# Antibody Fv variants against TnpV

The target was the bacterial TnpV protein.

Target sequence: MELTYTKVGDYYIPDLALDDDTEYKIGVYGRMREKFLKEHHPGVYNRMVLFGELWKHLAEIDAACHERIDFLISVMAKQEGVTESSKASNQMEWVGRMNNIRNRAEEIVLRELVYT

Starting Fv, numbered sequentially along each chain: VH: EVQLVESGGGLVQPGGSLRLSCAASGFTISSYNMNWVRQAPGKGLEWVGEIKSELLLGTTHYAESVKGRFTISRDDSKNSLYLQMNSLKTEDTAVYYCARGGIGFISLLDTKQLLGPWGQGTTVTVSS VL: DIVMTQTPLSLSVTPGQPASISCKSSQSSGDDDIYIPVNWVLQKPGQSPQRLIYENSLRSSGVPDRFSGSGSGTDFTLKISRVEAEDVGVYYCMQHVDGYTFGQGTKLEIK

Backbone model:
Amino acid sequence: MELTYTKVGDYYIPDLALDDDTEYKIGVYGRMREKFLKEHHPGVYNRMVLFGELWKHLAEIDAACHERIDFLISVMAKQEGVTESSKASNQMEWVGRMNNIRNRAEEIVLRELVYT
Amino acid sequence: EVQLVESGGGLVQPGGSLRLSCAASGFTISSYNMNWVRQAPGKGLEWVGEIKSELLLGTTHYAESVKGRFTISRDDSKNSLYLQMNSLKTEDTAVYYCARGGIGFISLLDTKQLLGPWGQGTTVTVSS
Amino acid sequence: DIVMTQTPLSLSVTPGQPASISCKSSQSSGDDDIYIPVNWVLQKPGQSPQRLIYENSLRSSGVPDRFSGSGSGTDFTLKISRVEAEDVGVYYCMQHVDGYTFGQGTKLEIK
Repeated sequence: MELTYTKVGDYYIPDLALDDDTEYKIGVYGRMREKFLKEHHPGVYNRMVLFGELWKHLAEIDAACHERIDFLISVMAKQEGVTESSKASNQMEWVGRMNNIRNRAEEIVLRELVYT
Repeated sequence: EVQLVESGGGLVQPGGSLRLSCAASGFTISSYNMNWVRQAPGKGLEWVGEIKSELLLGTTHYAESVKGRFTISRDDSKNSLYLQMNSLKTEDTAVYYCARGGIGFISLLDTKQLLGPWGQGTTVTVSS
Repeated sequence: DIVMTQTPLSLSVTPGQPASISCKSSQSSGDDDIYIPVNWVLQKPGQSPQRLIYENSLRSSGVPDRFSGSGSGTDFTLKISRVEAEDVGVYYCMQHVDGYTFGQGTKLEIK
């Protein structure tokens, strides 16, 4: 397999292609997962590096985190009355509420998918 | 249709061992977190433990009441979940259910609820 | 360890009347940036548990809209606007924090 790389932020991530040319992209949650595995499960980390499984795992975790966070934000915003109408009436309060929701959703997802 | 079927329950003496099985159909068991939950006669539901999906590297977690005595495992080739119970106590007497847990990947949204579907249960009696 | 406390533990309701079940979590509640959703399950007589409400207030597929969930922080409520004979069973709230914790259950009976 010929290795190619994609720049993501300050990082170069190998473009691992399976038989269907699937690309693996690693964002912030994938990098957090890597740090967690390296620090708390070094045996698992080293095995995944040796067998070439690490990048796929990190990309899958990162994608799952983004999807779960977006879902939780939509549910929590609806449940708490944070809407486009509320944005129009008080934009500063809306921004504060949405930031709070995002932080809480992220905390849930980190516990579920990254730090487990 | 999604189905979970527990088996392996029975009568066992204190200190004994027993292995429960949960056969899954209609879904791939390794794609989900899987759980064991028990219910003592006339009592409420008590979580026993879980095995995480393949995405989360199949790690296991246990309630304090069973930690060190019970082991959860999964056989992907048989699409089955297992509970190995050692050093059994009379307090372990219960109906044991397996239950499909959630995953953290939204594209598999039929699992966005944390527990269910459940199997029919298998009865374990620990008595002298 | 989290404790989930349900009240009442038993409820007898005339058909067509509303019912309300409370669930309180012992998790720390002094910090607004902690969100742990509550799920509700129903165990009908002689049956395995089944999903009812998730993410505090979302109904599972096939659950009638007479069931509603609400609450936040540590205080959660399940309501049935008009109880029917098929609603008989034991209702449990639960949360997932380092495993699952269930409430003690609330038995719903018809008068």

All structures and outcomes here were computed, so better and worse refer to predicted interface scores and not to measured affinities.

1. Aspartate in place of H:Leu57 scored below the starting design (H: and L: mark the binder's heavy and light chains, and target residues have no prefix). The leucine, in CDR-H2, had rested against Met48 and His57, both in helical parts of the target. With aspartate there, the binder could not be placed reliably, so there were no new contacts to inspect. A short carboxylate is probably a poor partner for a methionine side chain, since it covers little surface and is costly to take out of water. The starting sequence remained the working design.

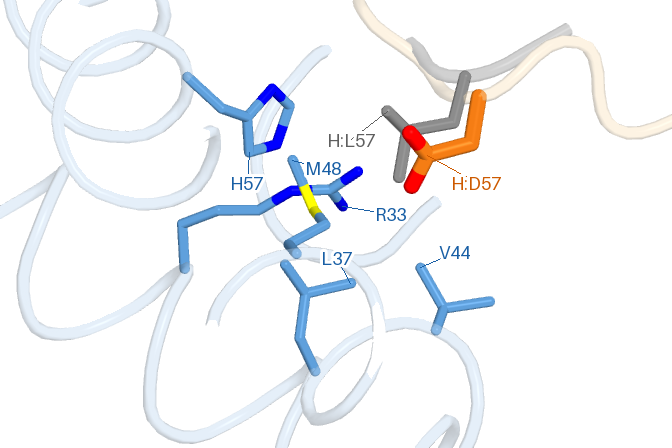
Aspartate in place of H:Leu57, overlaid on the earlier pose, with the old side chain in gray, the new one in orange and target residues including Val44, Met48 and His57 in blue. Only one of the repeated predictions is pictured each time, with dashes for its possible hydrogen bonds; a bond that most other predictions lack is treated as absent in the text.

2. Asparagine in place of L:Ile34, in CDR-L1, was also expected to hurt. The isoleucine had only grazed Arg104 and Glu107 of the target, yet the variant had no dependable binding mode. Such light contacts hardly explain the result. The branched, nonpolar side chain may have helped to shape its own loop, and it was kept.

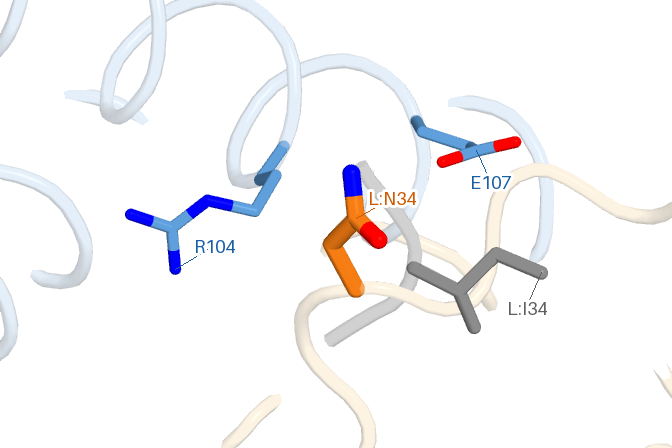
Asparagine in place of L:Ile34, overlaid on the earlier pose beside target Arg104 and Glu107.

3. One residue along, asparagine in place of L:Tyr35 scored below the working design. The tyrosine had lain against Met76, Arg104 and Ile108, where two hydrophobic side chains and the long stem of an arginine offer a good bed for a ring. After the edit, the position of the Fv on the target was uncertain. Asparagine was presumably too small and polar to cover this patch, and the tyrosine stayed.

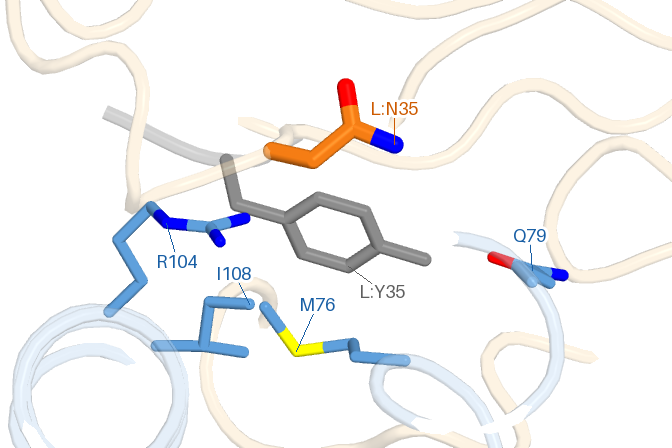
Asparagine in place of L:Tyr35, overlaid on the earlier pose among target Met76, Gln79, Arg104 and Ile108.

4. Leucine in place of H:Phe105, in CDR-H3, scored above the working design and was carried forward. Neither the phenylalanine nor the leucine made any persistent contact with the target, so the interface offers no direct explanation. A smaller hydrophobic side chain might let the loop settle more comfortably, but that is conjecture.

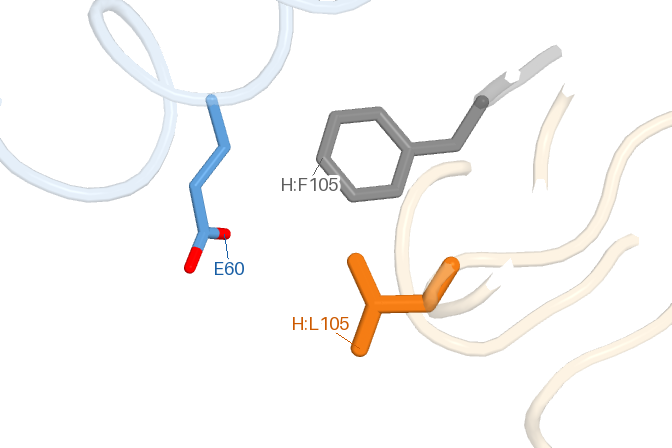
Leucine in place of H:Phe105, with the earlier binder overlaid on the new pose and target Glu60 shown.

5. Glycine in place of H:Lys112, further along CDR-H3, was expected to help, and it joined the working design. The lysine had leaned on Phe71 in the starting complex, but by this step it only brushed Arg68. Glycine made similarly faint contact with Arg68 and Glu112. The binder also shifted on the target, bringing L:Leu58 against Gln79 and taking L:Tyr35 off Met76. Removing a positive charge near an arginine may have been useful, as may the extra room and backbone freedom that glycine gives. This one edit could not separate those effects.

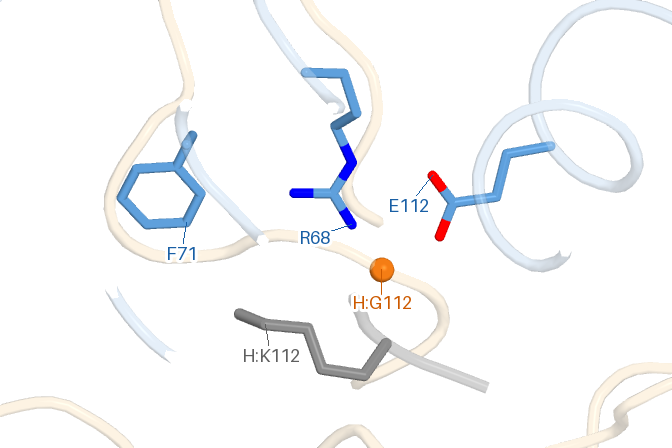
Glycine in place of H:Lys112, near target Arg68, Phe71 and Glu112.

6. With phenylalanine in place of H:Leu56, the Fv scored far below the working design. The CDR-H2 leucine had sat against Leu113 and Thr116 at the target's C-terminal end. Phenylalanine kept both partners and reached Ile61 as well, but the binder moved. H:Leu55 traded Glu60 for His57, H:Leu57 left Met48 and His57 for His41, and L:Tyr35 picked up Leu72. The likeliest reading is that the larger, stiffer ring pushed its neighbours out of places that suited them, at a cost well beyond anything it gained for itself. Leucine was retained.

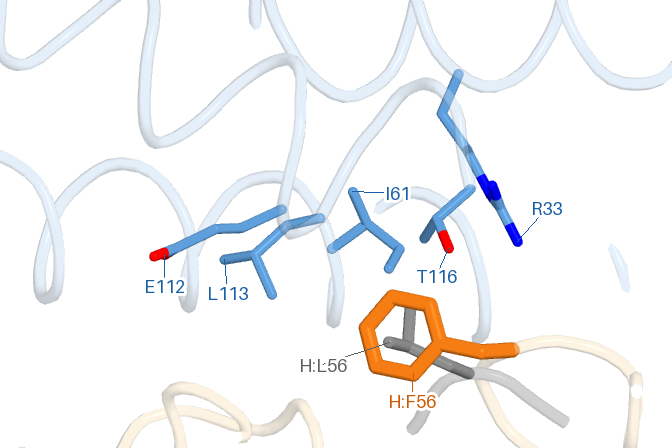
Phenylalanine in place of H:Leu56, with target Arg33, Ile61, Glu112, Leu113 and Thr116.

7. Tyrosine in place of H:Lys52, also in CDR-H2, was expected to hurt badly and was dropped. The lysine had made only glancing contact with Thr116, and the tyrosine variant gave no trustworthy arrangement of the complex. That contact alone seems too slight to explain so large a loss. The positive charge may have complemented nearby Glu112 on the target, or an aromatic ring may have been too bulky for this part of the loop.

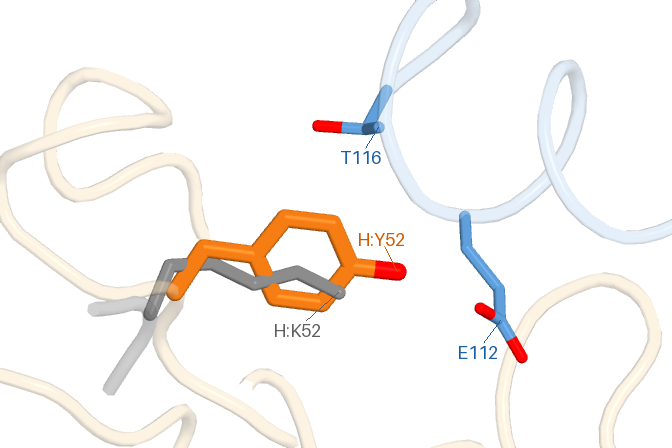
Tyrosine in place of H:Lys52, beside target Glu112 and Thr116.

8. Arginine in place of L:Glu55, a charge reversal in CDR-L2, scored far below the working design. At this stage the glutamate lay against Ile108 and close to the like charge of Glu112, so a positive residue might have looked attractive. The arginine variant, however, found no well-defined position on the target. In the starting complex the glutamate had formed a salt bridge with Arg68, which suggests that a long cation here would meet repulsion from that arginine and perhaps crowding too. The glutamate stayed.

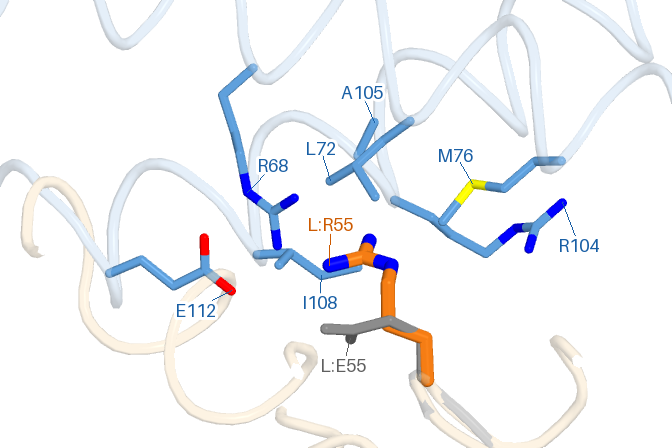
Arginine in place of L:Glu55, overlaid on the earlier pose among target residues including Arg68, Ile108 and Glu112.

9. Isoleucine in place of L:Tyr35 scored about level with the working design, which kept its tyrosine. The ring had by now settled against Glu107 and Ile108, whereas isoleucine merely skimmed Arg111. Giving up that packing cost surprisingly little. Taken with the asparagine of step 3, though that was tested in an earlier design, this suggests that hydrophobic bulk at this position mattered more than the particular contacts of the ring.

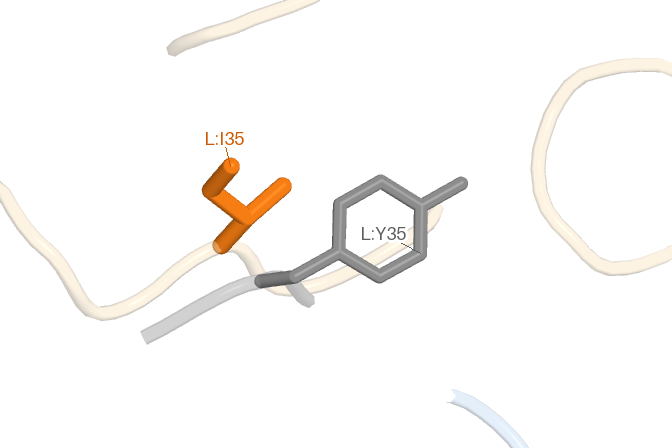
Isoleucine in place of L:Tyr35, with the earlier binder overlaid on the new pose and no target residue near enough to show.

10. Proline in place of H:Gly112 was expected to hurt, and glycine was kept. Where the glycine had lightly touched Arg68 and Glu112, proline pressed against Phe71. A proline on an aromatic ring is usually an agreeable pairing, so the penalty more plausibly came from its constrained backbone or its bulk. Glycine had now scored above both lysine and proline, as it should if CDR-H3 needs space or flexibility at this point.

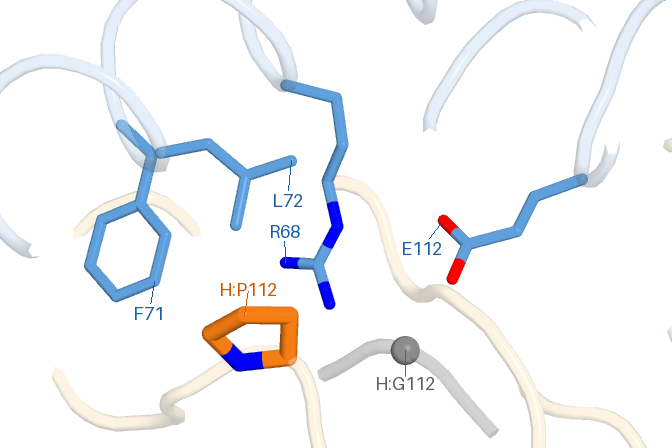
Proline in place of H:Gly112, with target Arg68, Phe71, Leu72 and Glu112.

11. Leucine in place of L:Pro37, in CDR-L1, scored above the working design and was adopted. The proline had rested on Arg111, while leucine reached Leu72 and Ile108, a hydrophobic pair on the target's helices. Other contacts changed with it: H:Gln113 came against Glu112, L:Val97 met Arg111, and L:Leu58 gained Phe71 while letting go of Gln79. The longer aliphatic side chain probably filled a nonpolar site that proline could not reach, with CDR-L3 taking over the contact at Arg111.

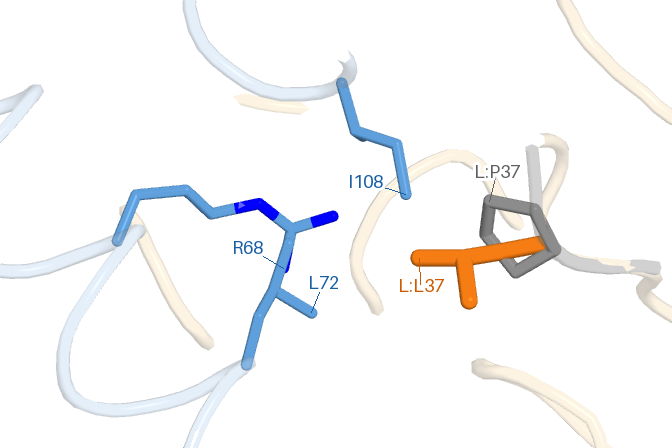
Leucine in place of L:Pro37, with the earlier binder overlaid on the new pose beside target Arg68, Leu72 and Ile108.

12. Glycine in place of H:Leu57 scored far below the working design and was set aside. The leucine had still been covering Met48 and His57, and without its side chain no convincing complex emerged. Since glycine carries no charge, the loss with aspartate in step 1 was probably more than an electrostatic matter. Both results point to a need for a sizeable nonpolar side chain on this patch.

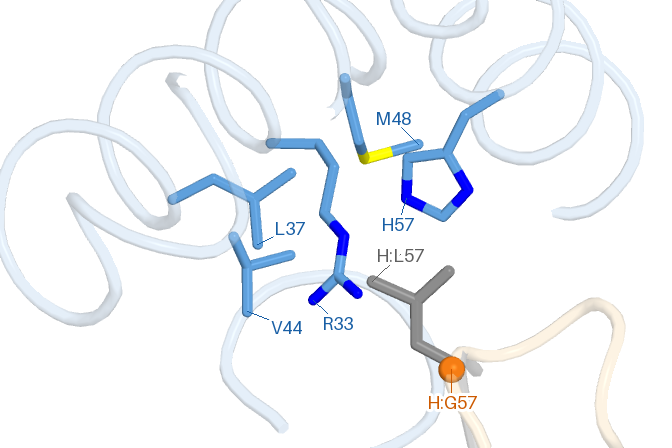
Glycine in place of H:Leu57, overlaid on the earlier pose with target Arg33, Leu37, Val44, Met48 and His57.

13. Histidine in place of L:Glu55 was expected to hurt severely. In the working design the glutamate was again paired with Arg68 in a salt bridge, and it also had a backbone hydrogen bond with Gln79. Histidine made neither and lay against Phe71 instead. The effects spread to other loops, as H:Gln113 lost Glu112 and L:Tyr35 lost both its contact with Glu107 and its backbone hydrogen bond with Arg111. With arginine and histidine each scoring so poorly, the negative charge facing Arg68 seems the important feature, and the glutamate was retained.

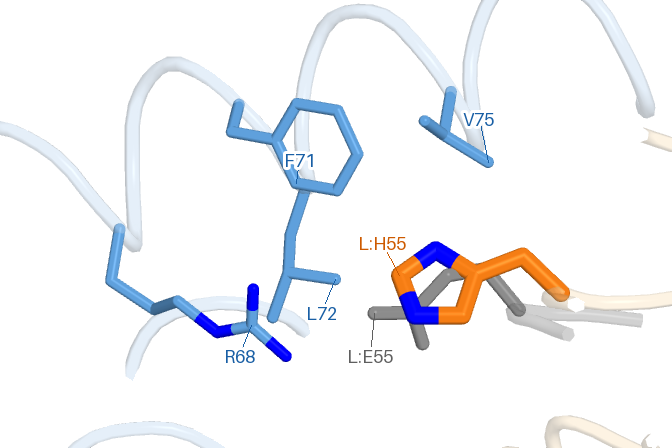
Histidine in place of L:Glu55, among target Arg68, Phe71, Leu72 and Val75.

14. Glutamate in place of H:Leu108, in CDR-H3, was expected to make little difference. Neither side chain engaged the target in any lasting way, which is consistent with a position that can take either a nonpolar or a charged residue. The working design kept its leucine.

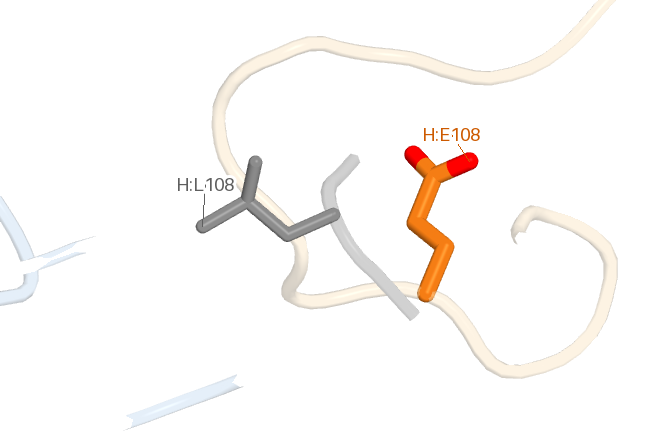
Glutamate in place of H:Leu108, with the earlier binder overlaid on the new pose and no target residue close enough to appear.

The best of the series was the working design from step 11, which scored far above the start and had a confidently predicted interface. It carried leucine in place of H:Phe105, glycine in place of H:Lys112 and leucine in place of L:Pro37.

Final Fv: VH: EVQLVESGGGLVQPGGSLRLSCAASGFTISSYNMNWVRQAPGKGLEWVGEIKSELLLGTTHYAESVKGRFTISRDDSKNSLYLQMNSLKTEDTAVYYCARGGIGLISLLDTGQLLGPWGQGTTVTVSS VL: DIVMTQTPLSLSVTPGQPASISCKSSQSSGDDDIYILVNWVLQKPGQSPQRLIYENSLRSSGVPDRFSGSGSGTDFTLKISRVEAEDVGVYYCMQHVDGYTFGQGTKLEIK

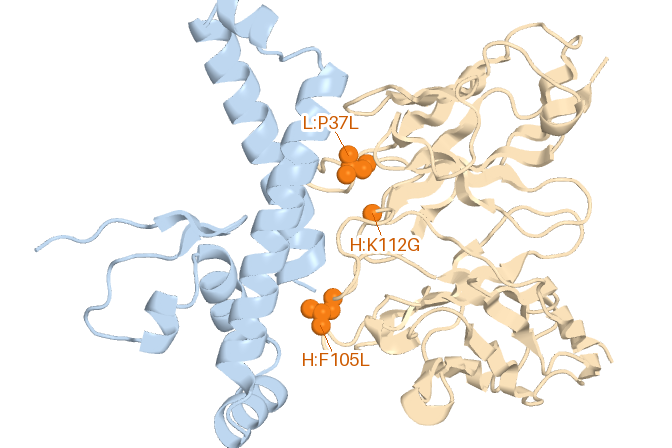
The whole final complex, with the target in pale blue, the binder in pale orange and the side chains that differ from the start as orange spheres.

Against TnpV, the predictions favored a binder that laid aliphatic side chains on two largely helical regions. On the first, CDR-H2 supplied a run of leucines, with H:Leu55 on Glu60 and Ile61, H:Leu56 on Leu113 and Thr116, and H:Leu57 on Met48 and His57. On the second, L:Leu37 covered Leu72 and Ile108, and L:Leu58 covered Phe71 and Val75. L:Tyr35 lay along Arg104, Glu107 and Ile108, although isoleucine had served about as well when it was tried. The main polar anchor was the carboxylate of L:Glu55 facing Arg68, accompanied by a hydrogen bond from L:Ser57 to Gln79. CDR-H3 added H:Ile103 on Arg68 and Glu112, H:Leu109 on Phe71 and H:Gln113 on Glu112, while L:Val97 met Arg111. These last four, like H:Leu55, L:Ser57 and L:Leu58, were never varied, so their roles rest on the modelled contacts alone.

Among residues with little or no target contact, the predictions preferred glycine at H:112, leucine over phenylalanine at H:105, lysine at H:52 and isoleucine at L:34. They argued against shrinking or charging H:Leu57, enlarging H:Leu56 to an aromatic ring, putting a small polar residue at L:34 or L:35, and giving up the acid at L:55. A new contact at an edited residue did not by itself predict better binding, so an edit is best judged by what happens across the whole interface.